Student: The target is a phage tail protein from Alphaproteobacteria.

Target sequence: MAQTRTLINRTGHPLAVTLVIRKGDHPTLTSGSVAVTLAAGADPQSGQDRSRQDVAYGDAVDTHLARIETQLMRDGAVLGAWTIEVVRDSGLDRALDTLAVIEFLFDGRAVVVSCVPPERQQFAFAAANPEPT

Starting minibinder: LEYFVVILENDPKTGKQLTATVTMSAEEYRDFRRRVLAGEDEEEDEEEEGLSFAVRYAHRVLRAQ

Predicted starting complex, target first:
Amino acid sequence: MAQTRTLINRTGHPLAVTLVIRKGDHPTLTSGSVAVTLAAGADPQSGQDRSRQDVAYGDAVDTHLARIETQLMRDGAVLGAWTIEVVRDSGLDRALDTLAVIEFLFDGRAVVVSCVPPERQQFAFAAANPEPT
Amino acid sequence: LEYFVVILENDPKTGKQLTATVTMSAEEYRDFRRRVLAGEDEEEDEEEEGLSFAVRYAHRVLRAQ
């Protein structure tokens, strides 16, 4: 069964994300990757929010991430690139088992990659503070 | 509930990636995210000159733990 994870881009720039999949529970081997580009934010002209996407990866055996690669972009050019190794049985590896959402932030120099709670927690905040439209 | 936060900064001189990892409460993360998104530029401590806001925030959280 493929895993599904919600990626949320709050960096203010287009963000390319590559999720590299661990081969089974092997400490170093990988089995593939998936790549997605998250928009910088909601585009009022398009009416779609492509800064938030659900990404499916892996299968019934290959269920964990081995690495997360990120690139901030502007007009198709790379502003910067960062890599997170997800070491088997590390704190991050365990956090990804229970925190289904990854948010990306950018403070002008550093990229922040945050593992955050499931969507129902996010929905509760949205319901308490609904968007005007 | 604890949020797991990874902060990544490339040293502009060497290109080497610096990594800071911190757990935050939901309240700490909400404050952190709000400040990052607002572009808050807290007064720099001379000892932390040249570090990004996110790294400086994480450093203070880690010292308090």

All structures and outcomes here are computed, and none is confirmed by experiment.

What happens with binder mutations Tyr3 to Pro and Val36 to His?

Tutor: In the starting design, our reference, Tyr3 rests on target Val116 and Pro117, and Val36 on target Leu105 and Asp107. The modelled interaction gets weaker. Pro3 keeps only Val116, while His36 adds target Phe106. Proline may suit the strand poorly, but either mutation could be responsible.

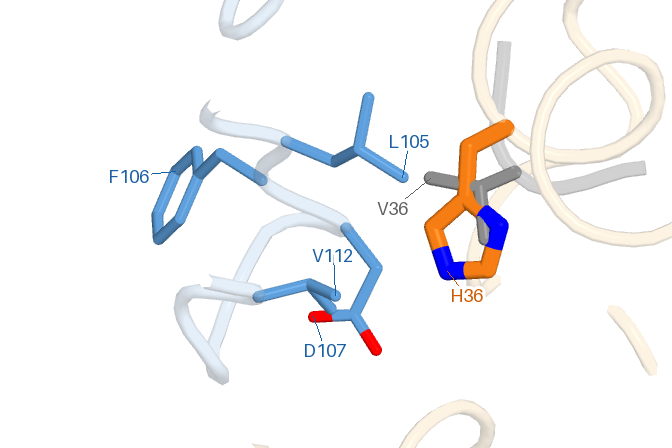
Val36 to His beside target Leu105, Phe106 and Asp107, with the old side chain gray, the new orange and the target blue. Only one of the repeated predictions is pictured each time, with dashes for its possible hydrogen bonds; the text goes by what most predictions agree on, which may be fewer bonds.

Student: And Val36 to His with Asn10 to Val?

Tutor: Asn10 touches target Trp82 and hydrogen-bonds to the target backbone at Ala81. Again the predicted interaction weakens. Val10 loses that bond, and His36 contacts only target Asp107. Histidine features in both weaker mutants, making it a suspect, though it is never tried alone.

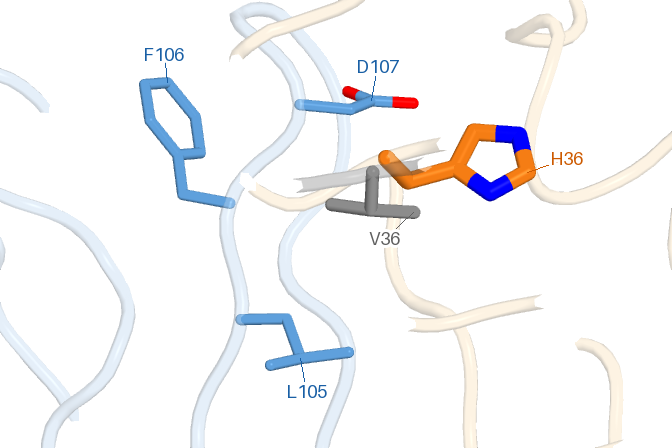
Val36 to His near target Leu105, Phe106 and Asp107.

Student: What about Val6 to Leu and Phe32 to Gln?

Tutor: Val6 sits against target Ile84 and Leu92, and Phe32 against target Val112. This pair weakens the modelled interaction. Leu6 keeps its backbone bond to target Val113 but loses Ile84, and Gln32 hardly reaches Val112. Poorer hydrophobic packing is the likely cost.

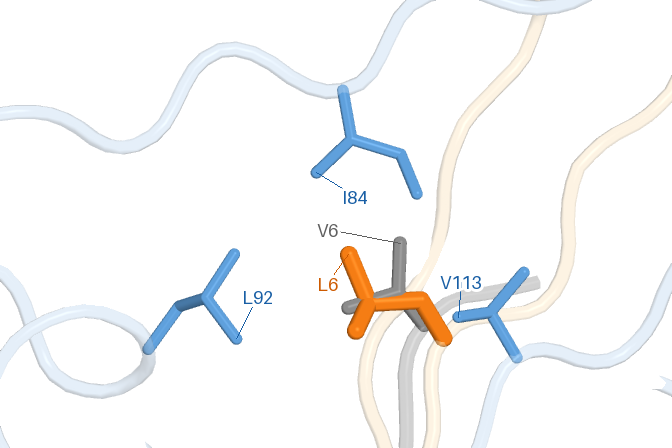
Val6 to Leu among target Ile84, Leu92 and Val113.

Student: Arg33 to Leu with Ser52 to Pro?

Tutor: Arg33 forms a salt bridge with target Glu103, and loop residue Ser52 hydrogen-bonds to target Asp107. Predicted strength stays about level. Both bonds go, but Leu33 meets target Arg10 and Leu105, and Pro52 meets target Arg109 and Ala110, perhaps compensating.

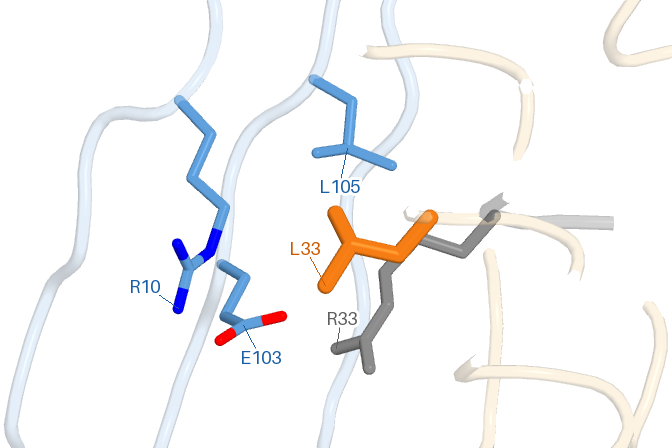
Arg33 to Leu beside target Arg10, Glu103 and Leu105.

Student: How about Ile7 to Phe and Tyr29 to Gln?

Tutor: Ile7 touches target Val112. Tyr29, on the first helix, lies over target Ser114 and Val116 and hydrogen-bonds to target Glu103 and Ser114. The modelled interaction becomes much weaker. Gln29 keeps the bonds but loses the packing, suggesting the ring matters. Phe7 still touches Val112, though its bulk may also hurt.

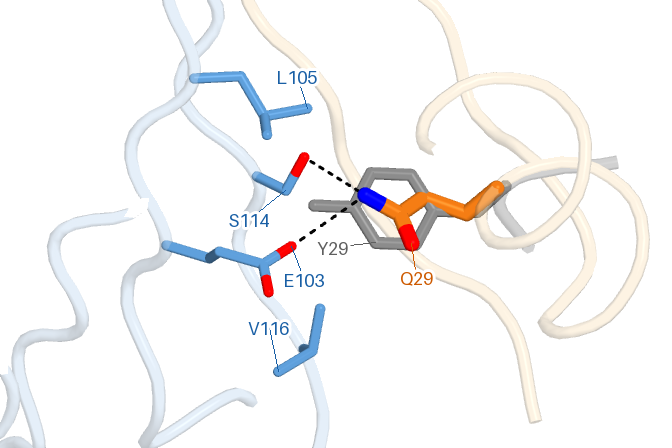
Tyr29 to Gln with target Glu103, Ser114 and Val116.

Student: Phe4 to Leu and Leu51 to Met?

Tutor: Phe4 leans on Gly91, Leu92 and Ala95 of a target helix, its backbone paired with target Cys115. Leu51 only grazes target Arg109. Little changes in predicted strength. Both replacements keep those contacts, so position 4 seems not to need a ring.

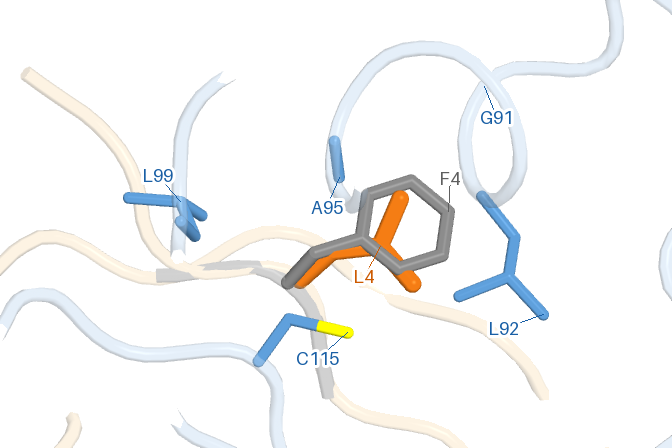
Phe4 to Leu by target Gly91, Leu92, Ala95 and Cys115.

Student: What do Gln17 to Phe and Ser52 to His do?

Tutor: Gln17, on the second strand, touches target Trp82 and bonds to the target backbone at Thr83; Ser52 bonds to target Asp107. The mutant interacts more weakly in the model. Phe17 lies against target Ala81 and Trp82, but both hydrogen bonds disappear, as does binder Phe53's backbone bond to Asp107. Those polar losses may explain it.

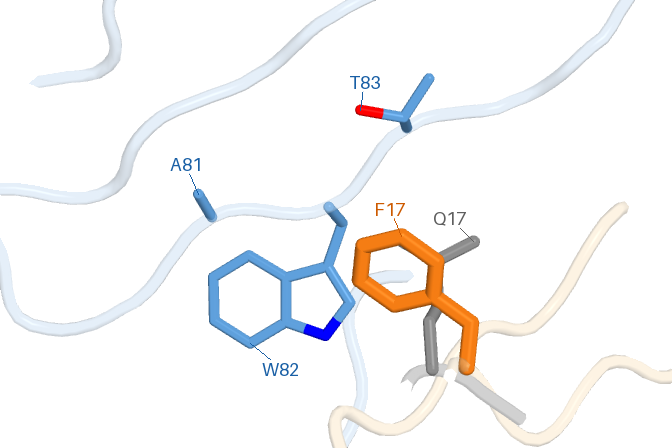
Gln17 to Phe beside target Ala81, Trp82 and Thr83.

Student: And Pro12 to Tyr with Ala54 to Met?

Tutor: Pro12 has no stable target contact, while Ala54's backbone bonds to target Asp107. The modelled interaction is essentially unchanged. Neither new residue settles on the target, but binder Tyr57 gains a bond to Asp107, possibly offsetting bonds lost nearby.

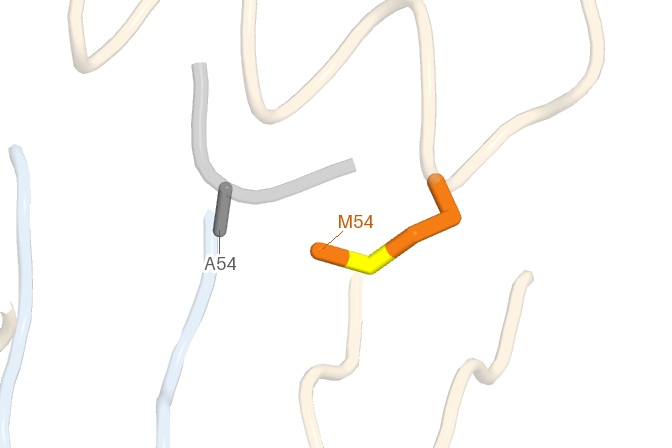
Ala54 to Met, with the old binder overlaid on the new pose and no target residue close enough to draw.

Student: Glu9 to Tyr with Ser52 to Pro?

Tutor: Glu9 makes a salt bridge with target Arg109 and touches target Ala110; Ser52 bonds to target Asp107. The modelled interaction gets stronger, and this mutant becomes the reference. Tyr9 keeps Ala110, Pro52 nestles against Asp107 and Arg109, and binder Val55 replaces Phe53 in a backbone bond to Asp107. Proline may steady the binder's loop, but its earlier pairing was neutral, so neither mutation gets sole credit.

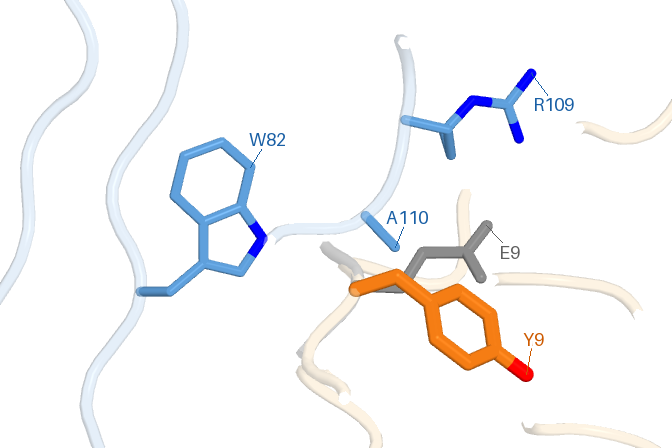
Glu9 to Tyr near target Trp82, Arg109 and Ala110.

Student: What about Phe32 to Arg and Leu37 to Arg?

Tutor: Phe32 covers target Val112, and Leu37 touches target Arg10. Predicted strength falls sharply. Arg32 has no lasting contact, and Arg37 puts positive charge near Arg10. Lost hydrophobic packing and repulsion probably both contribute.

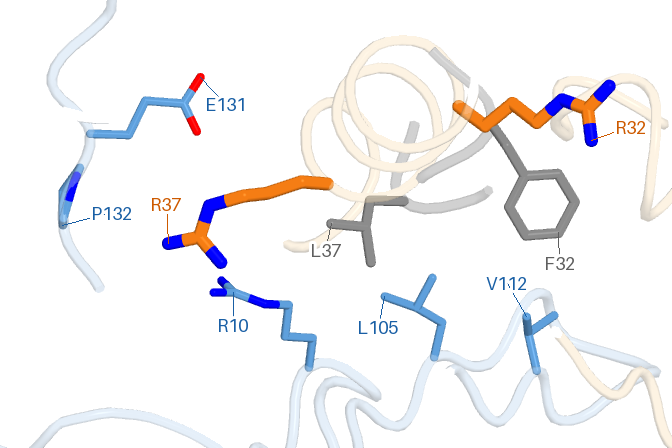
Phe32 to Arg and Leu37 to Arg with target Arg10, Leu105 and Val112.

Student: Ile7 to Arg and Pro52 to Arg?

Tutor: Ile7 contacts target Val112, and Pro52 target Asp107 and Arg109. The computed interaction is weaker. Arg7 gains a salt bridge to Asp107, but Arg52 disengages and binder Leu8 loses its backbone bond to target Val111. The bridge apparently cannot repay those losses.

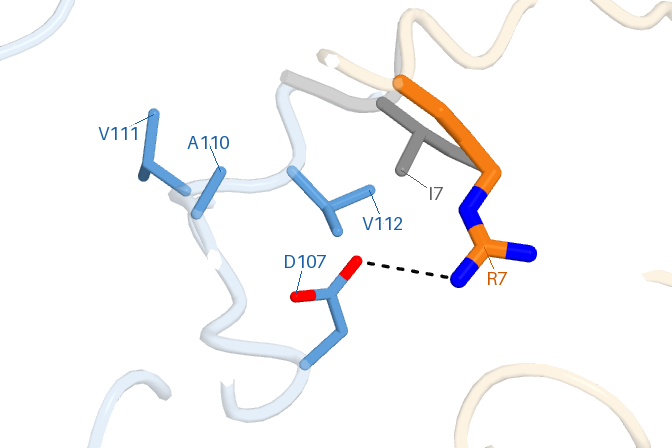
Ile7 to Arg beside target Asp107, Val111 and Val112.

Student: How do Asn10 to Ile and Arg33 to Val fare?

Tutor: In this reference, Asn10 just brushes target Ala81 and Trp82, while Arg33 contacts target Arg10, Glu103 and Leu105. The modelled interaction holds about steady. Ile10 rests on Trp82 and Val33 keeps only Leu105, so the Glu103 salt bridge again looks dispensable.

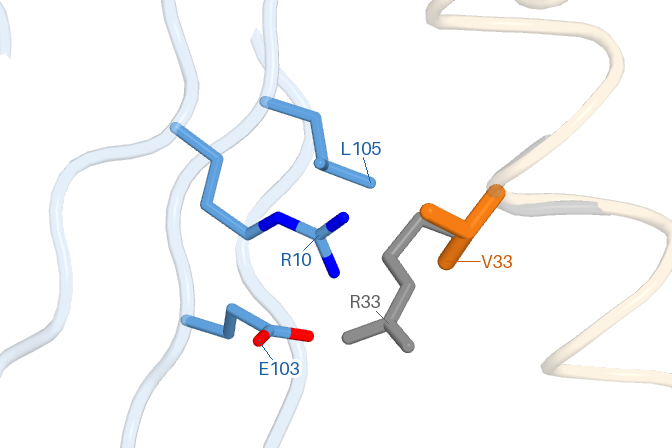
Arg33 to Val near target Arg10, Glu103 and Leu105.

Student: And Leu8 to Met with Arg33 to Ala?

Tutor: Leu8 lies against target Trp82 and Ile84, and Arg33 bridges to target Glu103. There is no clear shift in predicted strength. Met8 preserves leucine's contacts, while Ala33 scarcely reaches the target. Arginine's attraction to Glu103 may be offset by repulsion from target Arg10, making it easy to replace.

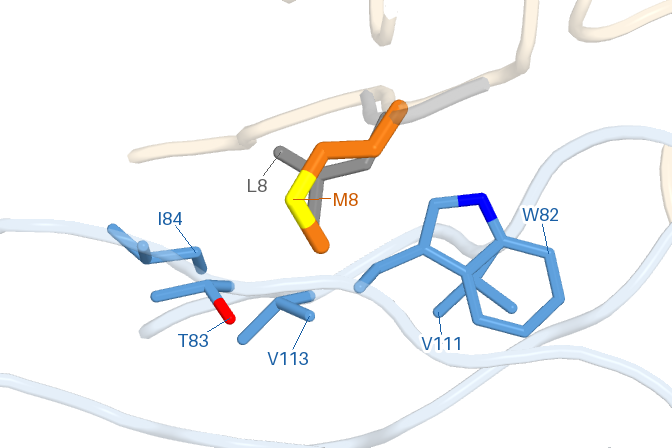
Leu8 to Met among target Trp82, Ile84 and Val111.

Student: Phe4 to Glu and Val55 to Thr?

Tutor: Phe4 sits on the target helix; Val55 touches target Arg109 and bonds through its backbone to target Asp107. The modelled interaction remains much the same. Glu4 retains the helix contacts and the bond to target Cys115, and Thr55 adds a bond to Asp107. Position 4 may contribute mainly through its backbone.

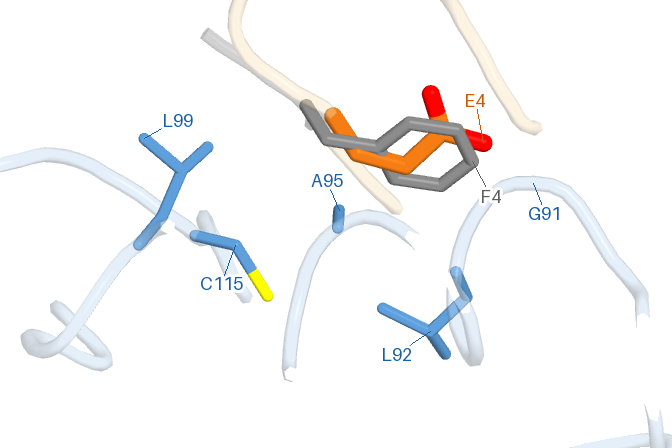
Phe4 to Glu by target Gly91, Leu92, Ala95 and Cys115.

Student: What about Leu1 to Gly and Glu27 to Ala?

Tutor: Leu1 touches target Pro117, while Glu27, on the first helix, has no stable target contact. The predicted interaction strengthens, making this the new reference. Neither new residue holds onto the target, so the contacts don't explain the gain.

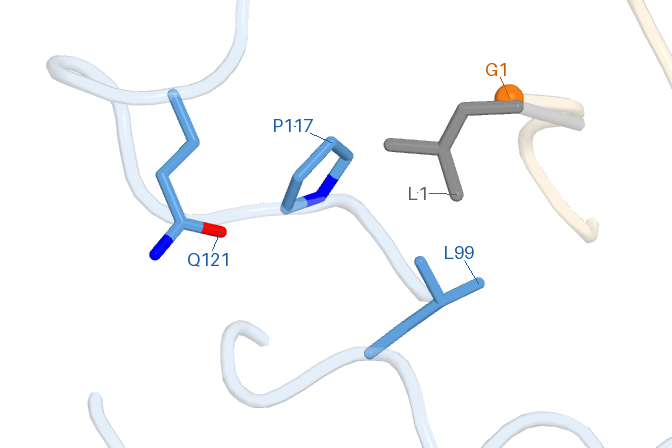
Leu1 to Gly with target Leu99, Pro117 and Gln121.

Student: Phe4 to His and Asn10 to Val?

Tutor: Phe4 still meets the target helix and target Cys115, and Asn10 skims target Trp82. Modelled strength is about the same. Both replacements keep those contacts, again suggesting that position 4 tolerates varied side chains.

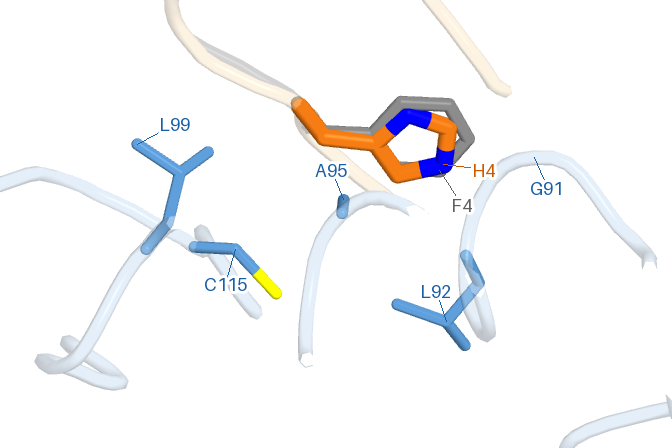
Phe4 to His by target Gly91, Leu92, Ala95 and Cys115.

Student: Which design is best overall?

Tutor: The one carrying Leu1 to Gly, Glu9 to Tyr, Glu27 to Ala and Ser52 to Pro. Its modelled interaction is much stronger than the starting design's, and its interface is confidently predicted.

Its sequence: GEYFVVILYNDPKTGKQLTATVTMSAAEYRDFRRRVLAGEDEEEDEEEEGLPFAVRYAHRVLRAQ

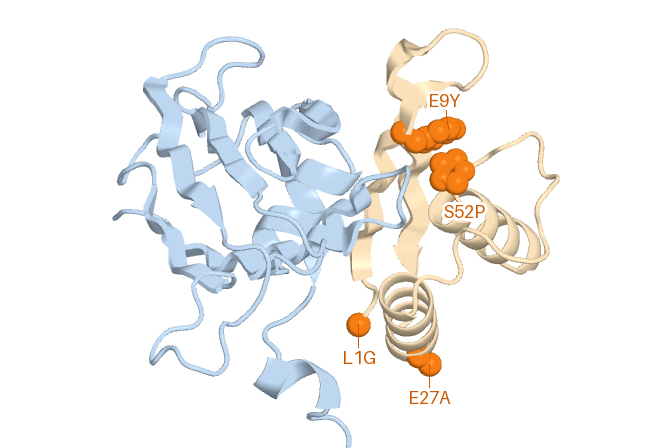
The final complex, with the target pale blue, the binder pale orange and the mutated side chains as orange spheres.

Student: So what does this target want from a binder?

Tutor: The predictions favor a strand whose positions 4, 6 and 8 pair with the target backbone at Cys115, Val113 and Val111. Its hydrophobic Val6, Ile7 and Leu8 (or methionine at 8) cover target Trp82, Ile84, Leu92 and Val112. Alongside, they favor the binder's aromatic Tyr29 and Phe32, nonpolar Val36 and Leu37, and hydrogen-bonding Gln17. At the target loop from Asp107 to Ala110, they favor binder Tyr9 with Pro52, supported by backbone bonds.

Binder positions 4 and 33 accept varied side chains. Because mutations come in pairs, individual blame is tentative, but the predictions argue against proline at 3, histidine at 36, losing the rings at 29 and 32, and arginine facing target Val112 or Arg10.